The target is a DUF302 domain-containing protein from an unclassified Limnobacter, or possibly one domain of it: MNASYIDEMVSKSLAGERSVYVGHVPDPECYVQSIRQSFLNKRIEPALRTVIIEPHIVRLVDLPTGTHMVYFVTEDDPLSVFYDPSSESFGAAWGPDEITGQYVDLGFRSDDVLAMAAA

The starting design is a 68-residue minibinder: MSRLLRLFLRRFQRFVQQMKHQNPDQFPSPEELREMFKGFLRQLEKKYGVDSGDAREARRDFEEFLRQ

Backbone model:
Amino acid sequence: MNASYIDEMVSKSLAGERSVYVGHVPDPECYVQSIRQSFLNKRIEPALRTVIIEPHIVRLVDLPTGTHMVYFVTEDDPLSVFYDPSSESFGAAWGPDEITGQYVDLGFRSDDVLAMAAA
Amino acid sequence: MSRLLRLFLRRFQRFVQQMKHQNPDQFPSPEELREMFKGFLRQLEKKYGVDSGDAREARRDFEEFLRQ
Repeated sequence: MNASYIDEMVSKSLAGERSVYVGHVPDPECYVQSIRQSFLNKRIEPALRTVIIEPHIVRLVDLPTGTHMVYFVTEDDPLSVFYDPSSESFGAAWGPDEITGQYVDLGFRSDDVLAMAAA
Repeated sequence: MSRLLRLFLRRFQRFVQQMKHQNPDQFPSPEELREMFKGFLRQLEKKYGVDSGDAREARRDFEEFLRQ
């Protein structure tokens, strides 16, 4: 797995169908475009990092608790977007913790990278 | 409640709405969402120093959000 492959997955997702929840926002198209621009402004060279799914925070039956490695594709405080090769999809992590440096995987996945960036 | 805390709380609520939209079959129970919120609020308290009055208000606001 290399950075070029991860960048290709991000580009495919950016070009694909949107599934961003828009709720009752006044201008959904403008909202989605602002998320896209924010994502592009924060986009980084894919970076392999350790994240943790804590038993008290996340409950997806298909995502085990504990530490695992993912490729960060944005870096922002408090929320970063990553690509998870085990699910071939995107997720989001809170952090880093000021003391431990730890990132907490929020335990949700989407094929739409902007749905994860919308958080 | 401080402006910064309100901003982070709105982002957490938007995240919960995205979770429901993205993974409706695996969406957390209200109890699980409360645990996630508690962890989130604890990290904000640690990082930015949230006073007890703001913390109580934030918990009340989150309970109202869950009723929607």

The site on the target offers nonpolar side chains, including I57, L60, W94, L106 and F108, alongside acidic loop residues D77, D97 and E98 and a loop running from S19 to Y21. No experiment stands behind what follows; structures and binding outcomes alike are computed predictions. Each variant is compared with the template, meaning the best design so far. The first template is the starting design, which cannot be placed on the target with confidence.

## Variant 1: M19→S

How does M19→S alter the interaction between binder and target?

Prediction: It leaves the modelled interaction about the same. The serine, in the binder's first helix, rests against target F108, whereas the methionine has no dependable placement. That contact brings no clear advantage, so the template stays.

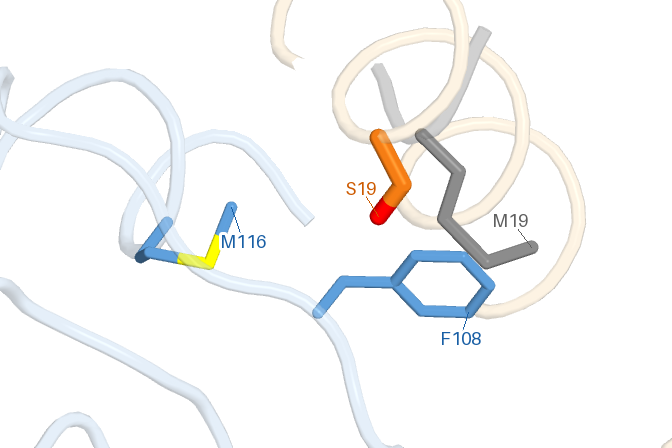
M19→S beside target F108 and M116, with the old side chain gray, the new one orange and target residues blue. Only one of the repeated predictions is pictured each time, with dashes for its possible hydrogen bonds; some don't hold up in repeat predictions, and the text doesn't count them.

## Variant 2: Q18→W and H21→N

What would you expect Q18→W with H21→N to do to binding strength, if anything?

Prediction: Probably weaken it. The first helix gains a bulky ring at one position and loses a smaller ring at another. Neither design docks reliably, so contacts cannot explain the decline.

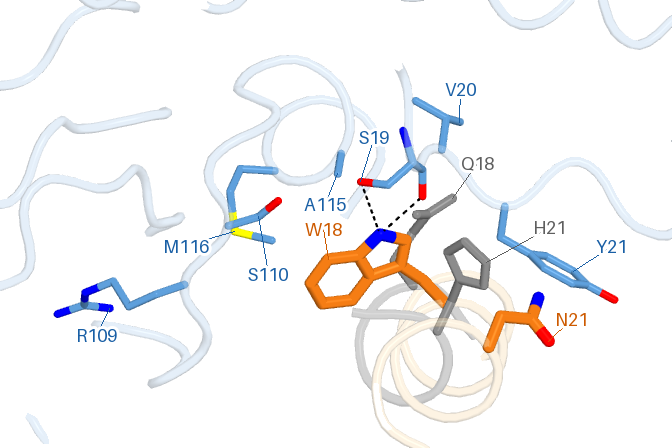
Q18→W and H21→N with target S19, V20, Y21 and A115.

## Variant 3: K47→R

Is binding to the target worse or better with K47→R?

Prediction: Neither; computed binding is about unchanged. This second-helix replacement preserves the positive charge, and the binder's placement remains uncertain. The template keeps lysine.

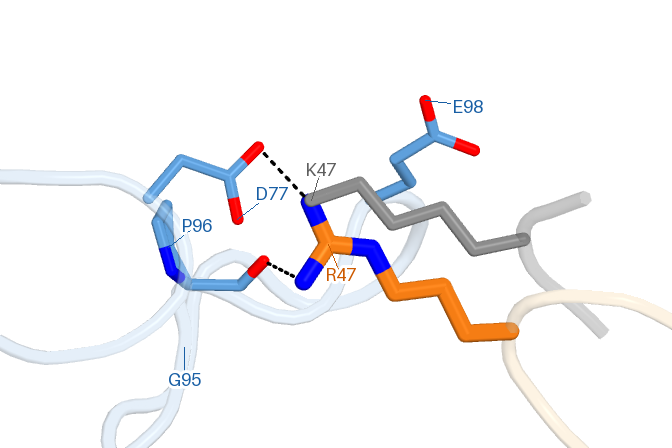
K47→R with target D77, G95, P96 and E98.

## Variant 4: F12→E and R14→Y

Could F12→E with R14→Y cost the binder some of its grip?

Prediction: Yes, the predicted grip loosens. The first helix trades a nonpolar ring for an acid and a positive charge for a ring. With no trustworthy pose before or after, the cause remains open.

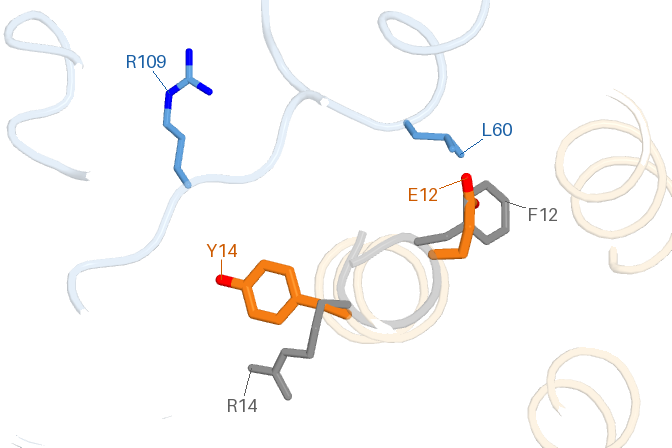
F12→E and R14→Y with target L60 and R109, the old binder laid onto the new pose.

## Variant 5: M19→Q and K46→R

How would M19→Q with K46→R change the interaction?

Prediction: It would be expected to strengthen it. The binder now adopts a defined pose. In its first helix, Q19 lies against target F108 and M116 and hydrogen-bonds to the backbone of target A115. In its second, R46 forms a salt bridge with target D97. An anchor on each helix may settle the binder, though neither replacement can be credited alone. Both enter the template.

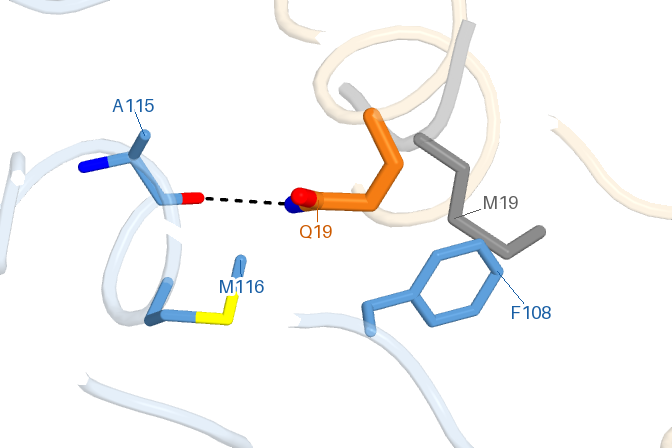
M19→Q with target F108, A115 and M116.

## Variant 6: F40→L

Does the F40→L variant represent an improvement in binding?

Prediction: Yes, a computed improvement. Phenylalanine at this second-helix position contacts target W94, while leucine reaches both W94 and L106. Binder R46 also gains contact with target I99, although binder Q19 leaves target M116. The smaller, branched side chain may fit this nonpolar surface better than a flat ring. L40 is carried forward.

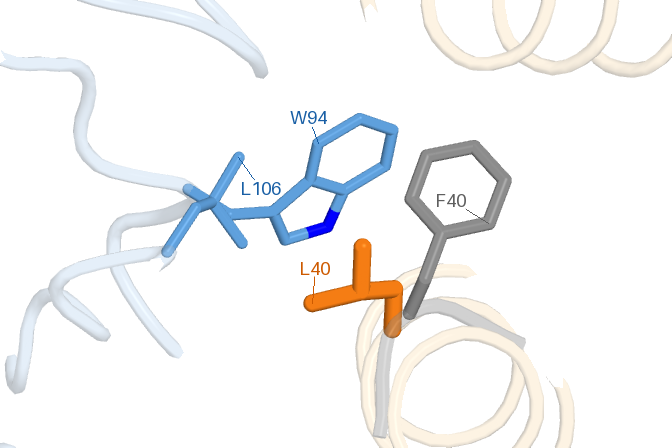
F40→L with target W94 and L106.

## Variant 7: N23→F and E32→D

How do N23→F and E32→D alter the interaction?

Prediction: The modelled interaction is greatly diminished. In the binder's loop, N23 hydrogen-bonds to the backbone of target R109; phenylalanine can only lean on that residue. In the second helix, E32 pairs with target R59, whereas the shorter aspartate just grazes target H56. Binder Q22 gains a hydrogen bond to target S110 but leaves A115. The lost polar links may explain the decline, though their effects cannot be separated.

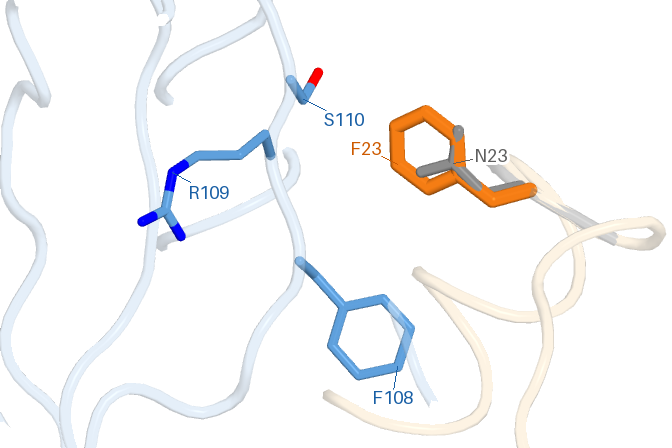
N23→F with target F108, R109 and S110.

## Variant 8: R11→K

Is binding worse or better with R11→K?

Prediction: Better, as modelled. Arginine in the first helix forms a salt bridge with target D76 and contacts A119. Lysine gives these up and settles against target P78 and L79. Both sit near the positive target K42, so the gain may reflect better packing more than relief of repulsion. K11 joins the template.

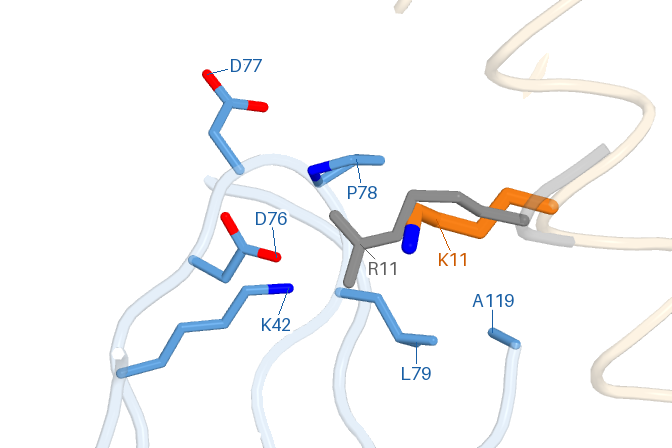
R11→K with target K42, D76, P78, L79 and A119.

## Variant 9: H21→M, E32→Y and E35→Y

Could H21→M, E32→Y and E35→Y together cost the binder some grip?

Prediction: Yes, the computed grip loosens. Methionine keeps histidine's contact with target Y21. In the second helix, Y32 lies against target R59 and hydrogen-bonds to the backbone of target L106, but the salt bridge is gone. Binder position 35 loses target H56, and binder P28 loses target L60. The new contacts apparently fail to repay these losses.

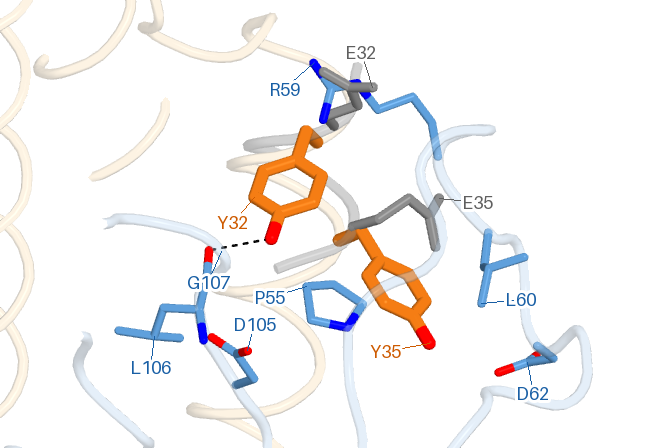
E32→Y and E35→Y with target R59, L60 and L106.

## Variant 10: H21→Y and Q26→E

How would H21→Y with Q26→E change the interaction?

Prediction: It would be expected to weaken it. The binder's new tyrosine still meets target Y21, and its loop position 26 still only brushes target L60, so the local contacts explain little. Farther away, binder F8 gains target D77 while binder M36 loses target F108.

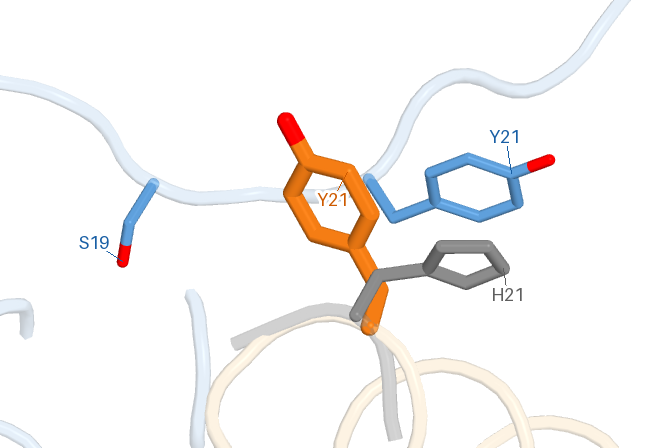
Binder H21→Y with target S19 and Y21.

## Variant 11: M36→V

Does the M36→V variant represent an improvement in binding?

Prediction: No, a large predicted regression. From the second helix, methionine reaches target H56 and F108; the shorter valine meets I57 and L60 instead. Binder Q18 also loses target V20, and binder E35 loses target H56. In this template, shortening the side chain seems to disturb packing beyond its own position.

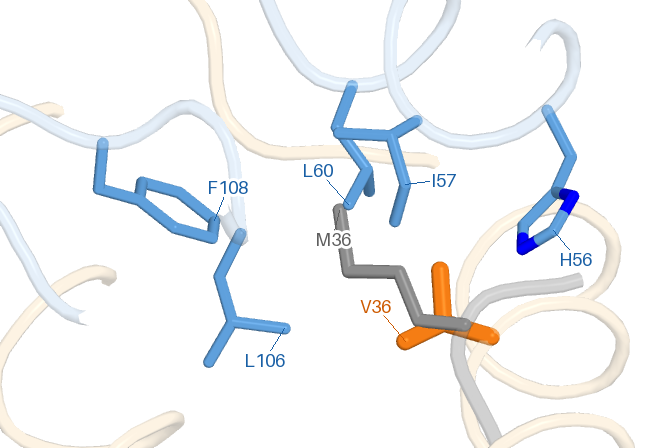
M36→V with target H56, I57, L60 and F108.

## Variant 12: Q22→L

How does Q22→L alter the interaction?

Prediction: The computed interaction is diminished. Both side chains reach from the first helix to target S19 and A115, but only glutamine hydrogen-bonds to that serine's side chain and backbone, which suggests the amide matters. Binder F27, P28 and E32 also lose their links to target F108, L60 and R59, respectively.

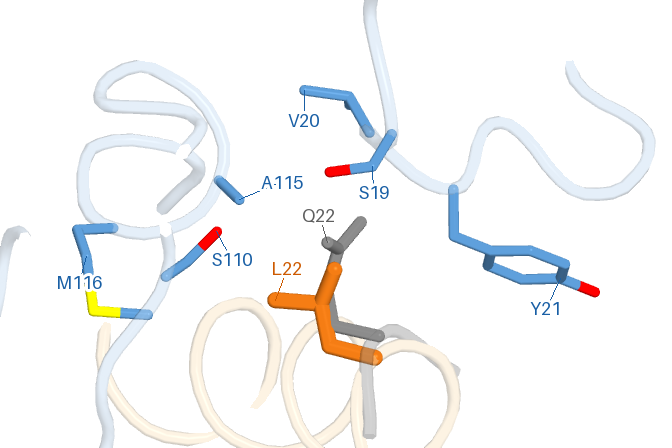
Q22→L with target S19, V20 and A115.

## Variant 13: P28→T

What would you expect P28→T to do to binding strength, if anything?

Prediction: Probably weaken it a great deal. Proline in the binder's loop nestles against target L60 and F108, while threonine only skims R59 and L60. Binder M36 and L40 also lose target F108 and L106, respectively. Proline's rigid ring may both supply packing and position the following helix.

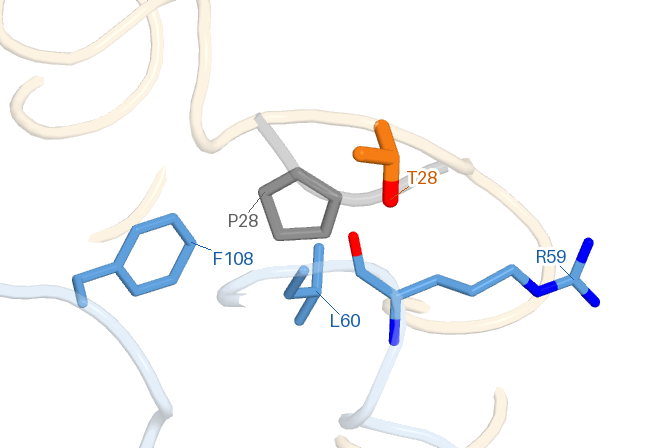
P28→T with target R59, L60 and F108.

## Variant 14: E35→D, Q43→D and L44→M

Is binding worse or better with E35→D, Q43→D and L44→M?

Prediction: Worse, as computed. All three lie in the second helix. Binder position 35 loses target H56, and position 44 loses its faint contact with target W94. Where Q43 rests on target D97, aspartate brings two negative charges together. Repulsion plausibly contributes, despite a new hydrogen bond from binder K47 to the backbone of target P96.

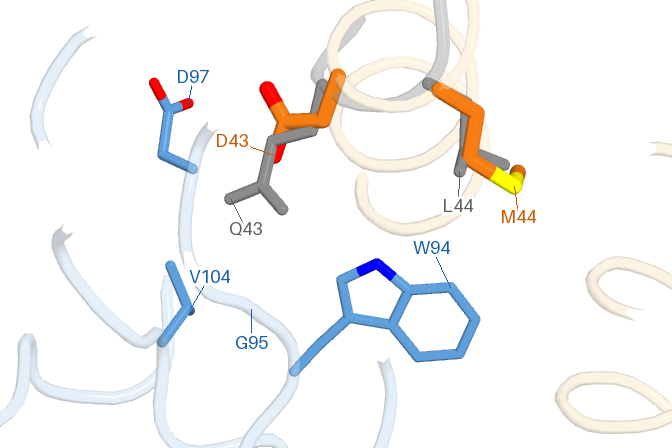
Q43→D and L44→M with target W94, G95, D97 and V104.

## Variant 15: Q43→W

Could Q43→W cost the binder some of its grip?

Prediction: Yes, the predicted grip loosens sharply. Tryptophan keeps target D97 and adds G95 and P96, while binder K47 gains a salt bridge with target E98. However, binder K11 loses target P78. The contacts do not readily explain so large a drop; perhaps the bulky ring shifts how the binder sits.

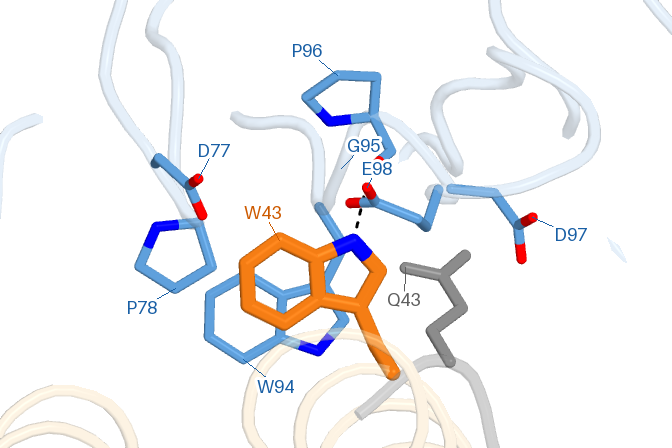
Q43→W with target P78, G95, P96, D97 and E98.

## Variant 16: K47→Y

How would K47→Y change the interaction?

Prediction: It would be expected to weaken it severely. Lysine in the second helix forms a salt bridge with target D77 and lies against E98. With tyrosine, the binder no longer has a reliable pose. These acidic loops probably favor a positive partner, consistent with arginine being tolerated here in the starting design.

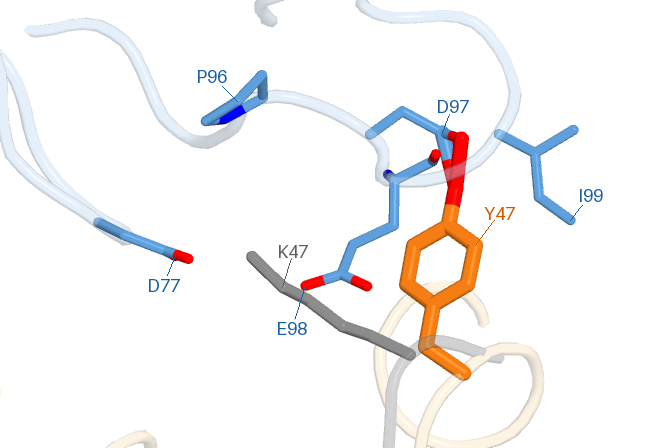
K47→Y with target D77, D97 and E98.

## Variant 17: Q18→Y

Does the Q18→Y variant represent an improvement in binding?

Prediction: No, a large modelled regression. Glutamine in the first helix contacts target V20, Y21, A115 and A118 and hydrogen-bonds to the Y21 backbone. Tyrosine retains only packing with Y21 and A118. Binder R14 gains a hydrogen bond to target Y31, but binder K11 loses target P78. A slender amide seems to suit this spot better than a ring.

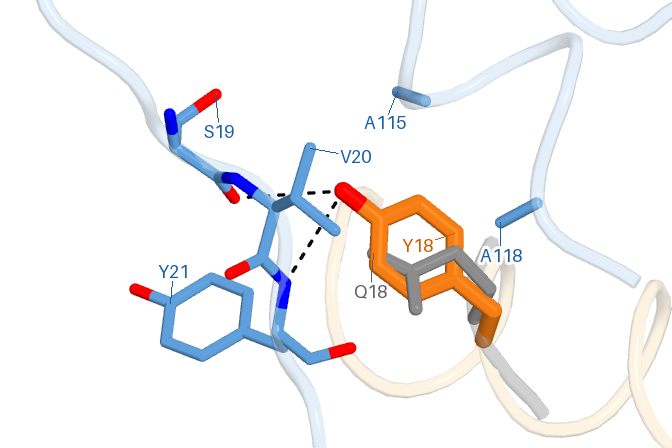
Q18→Y with target V20, Y21, A115 and A118.

## Variant 18: E32→D, M36→V and L44→R

How do E32→D, M36→V and L44→R together alter the interaction?

Prediction: The modelled interaction is enhanced, and all three second-helix replacements are kept. Where L44 scarcely reaches target W94, arginine forms a salt bridge with target D77 and hydrogen-bonds to the P96 backbone. Binder D32 trades the salt bridge with target R59 for contact with H56. Binder V36 keeps target H56 and exchanges F108 for I57 and L106. Meanwhile, binder F15 moves from target L79 and L106 to W94, and binder L40 from target L106 to V104.

Recall that M36→V alone fares far worse, as does E32→D alongside N23→F. The arginine may reseat the helix so that shorter side chains fit, but no variant isolates it.

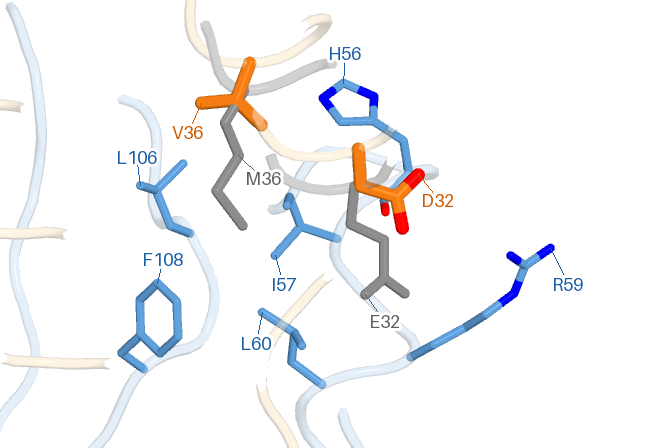
M36→V and E32→D with target H56, I57, R59, L106 and F108.

## What this target wants

Variant 18 is the best design overall, predicted to bind far better than the start and with a confidently modelled interface. It carries R11→K, M19→Q, E32→D, M36→V, F40→L, L44→R and K46→R.

Its sequence is: MSRLLRLFLRKFQRFVQQQKHQNPDQFPSPEDLREVFKGLLRQRERKYGVDSGDAREARRDFEEFLRQ

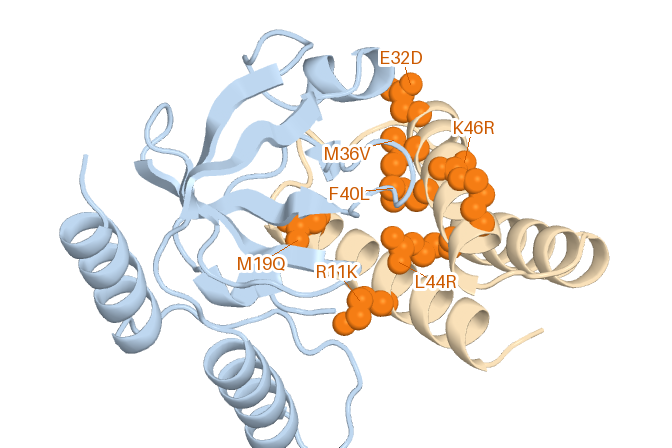
The whole final complex, with the target pale blue, the binder pale orange and side chains that differ from the start as orange spheres.

The predictions favor a nonpolar center. Binder F8, F12, F15 and L40 gather around target W94, while binder F27, P28 and V36 cover the patch formed by target I57, L60, L106 and F108. Leucine is preferred over phenylalanine at 40, proline over threonine at 28, and lysine over arginine at 11, beside target P78.

Around that center, they favor glutamine at binder positions 18, 19 and 22, the first two hydrogen-bonding to the target backbone in the final design. They also favor positive side chains at 44, 46 and 47, facing target D77, D97 and E98.

They disfavor large aromatic rings at binder positions 18, 43 and 47, leucine at 22 and, less certainly, an acid next to target D97. The shorter side chains at 32 and 36 are favored only in combination with each other and R44, so a replacement is best judged together with its neighbors.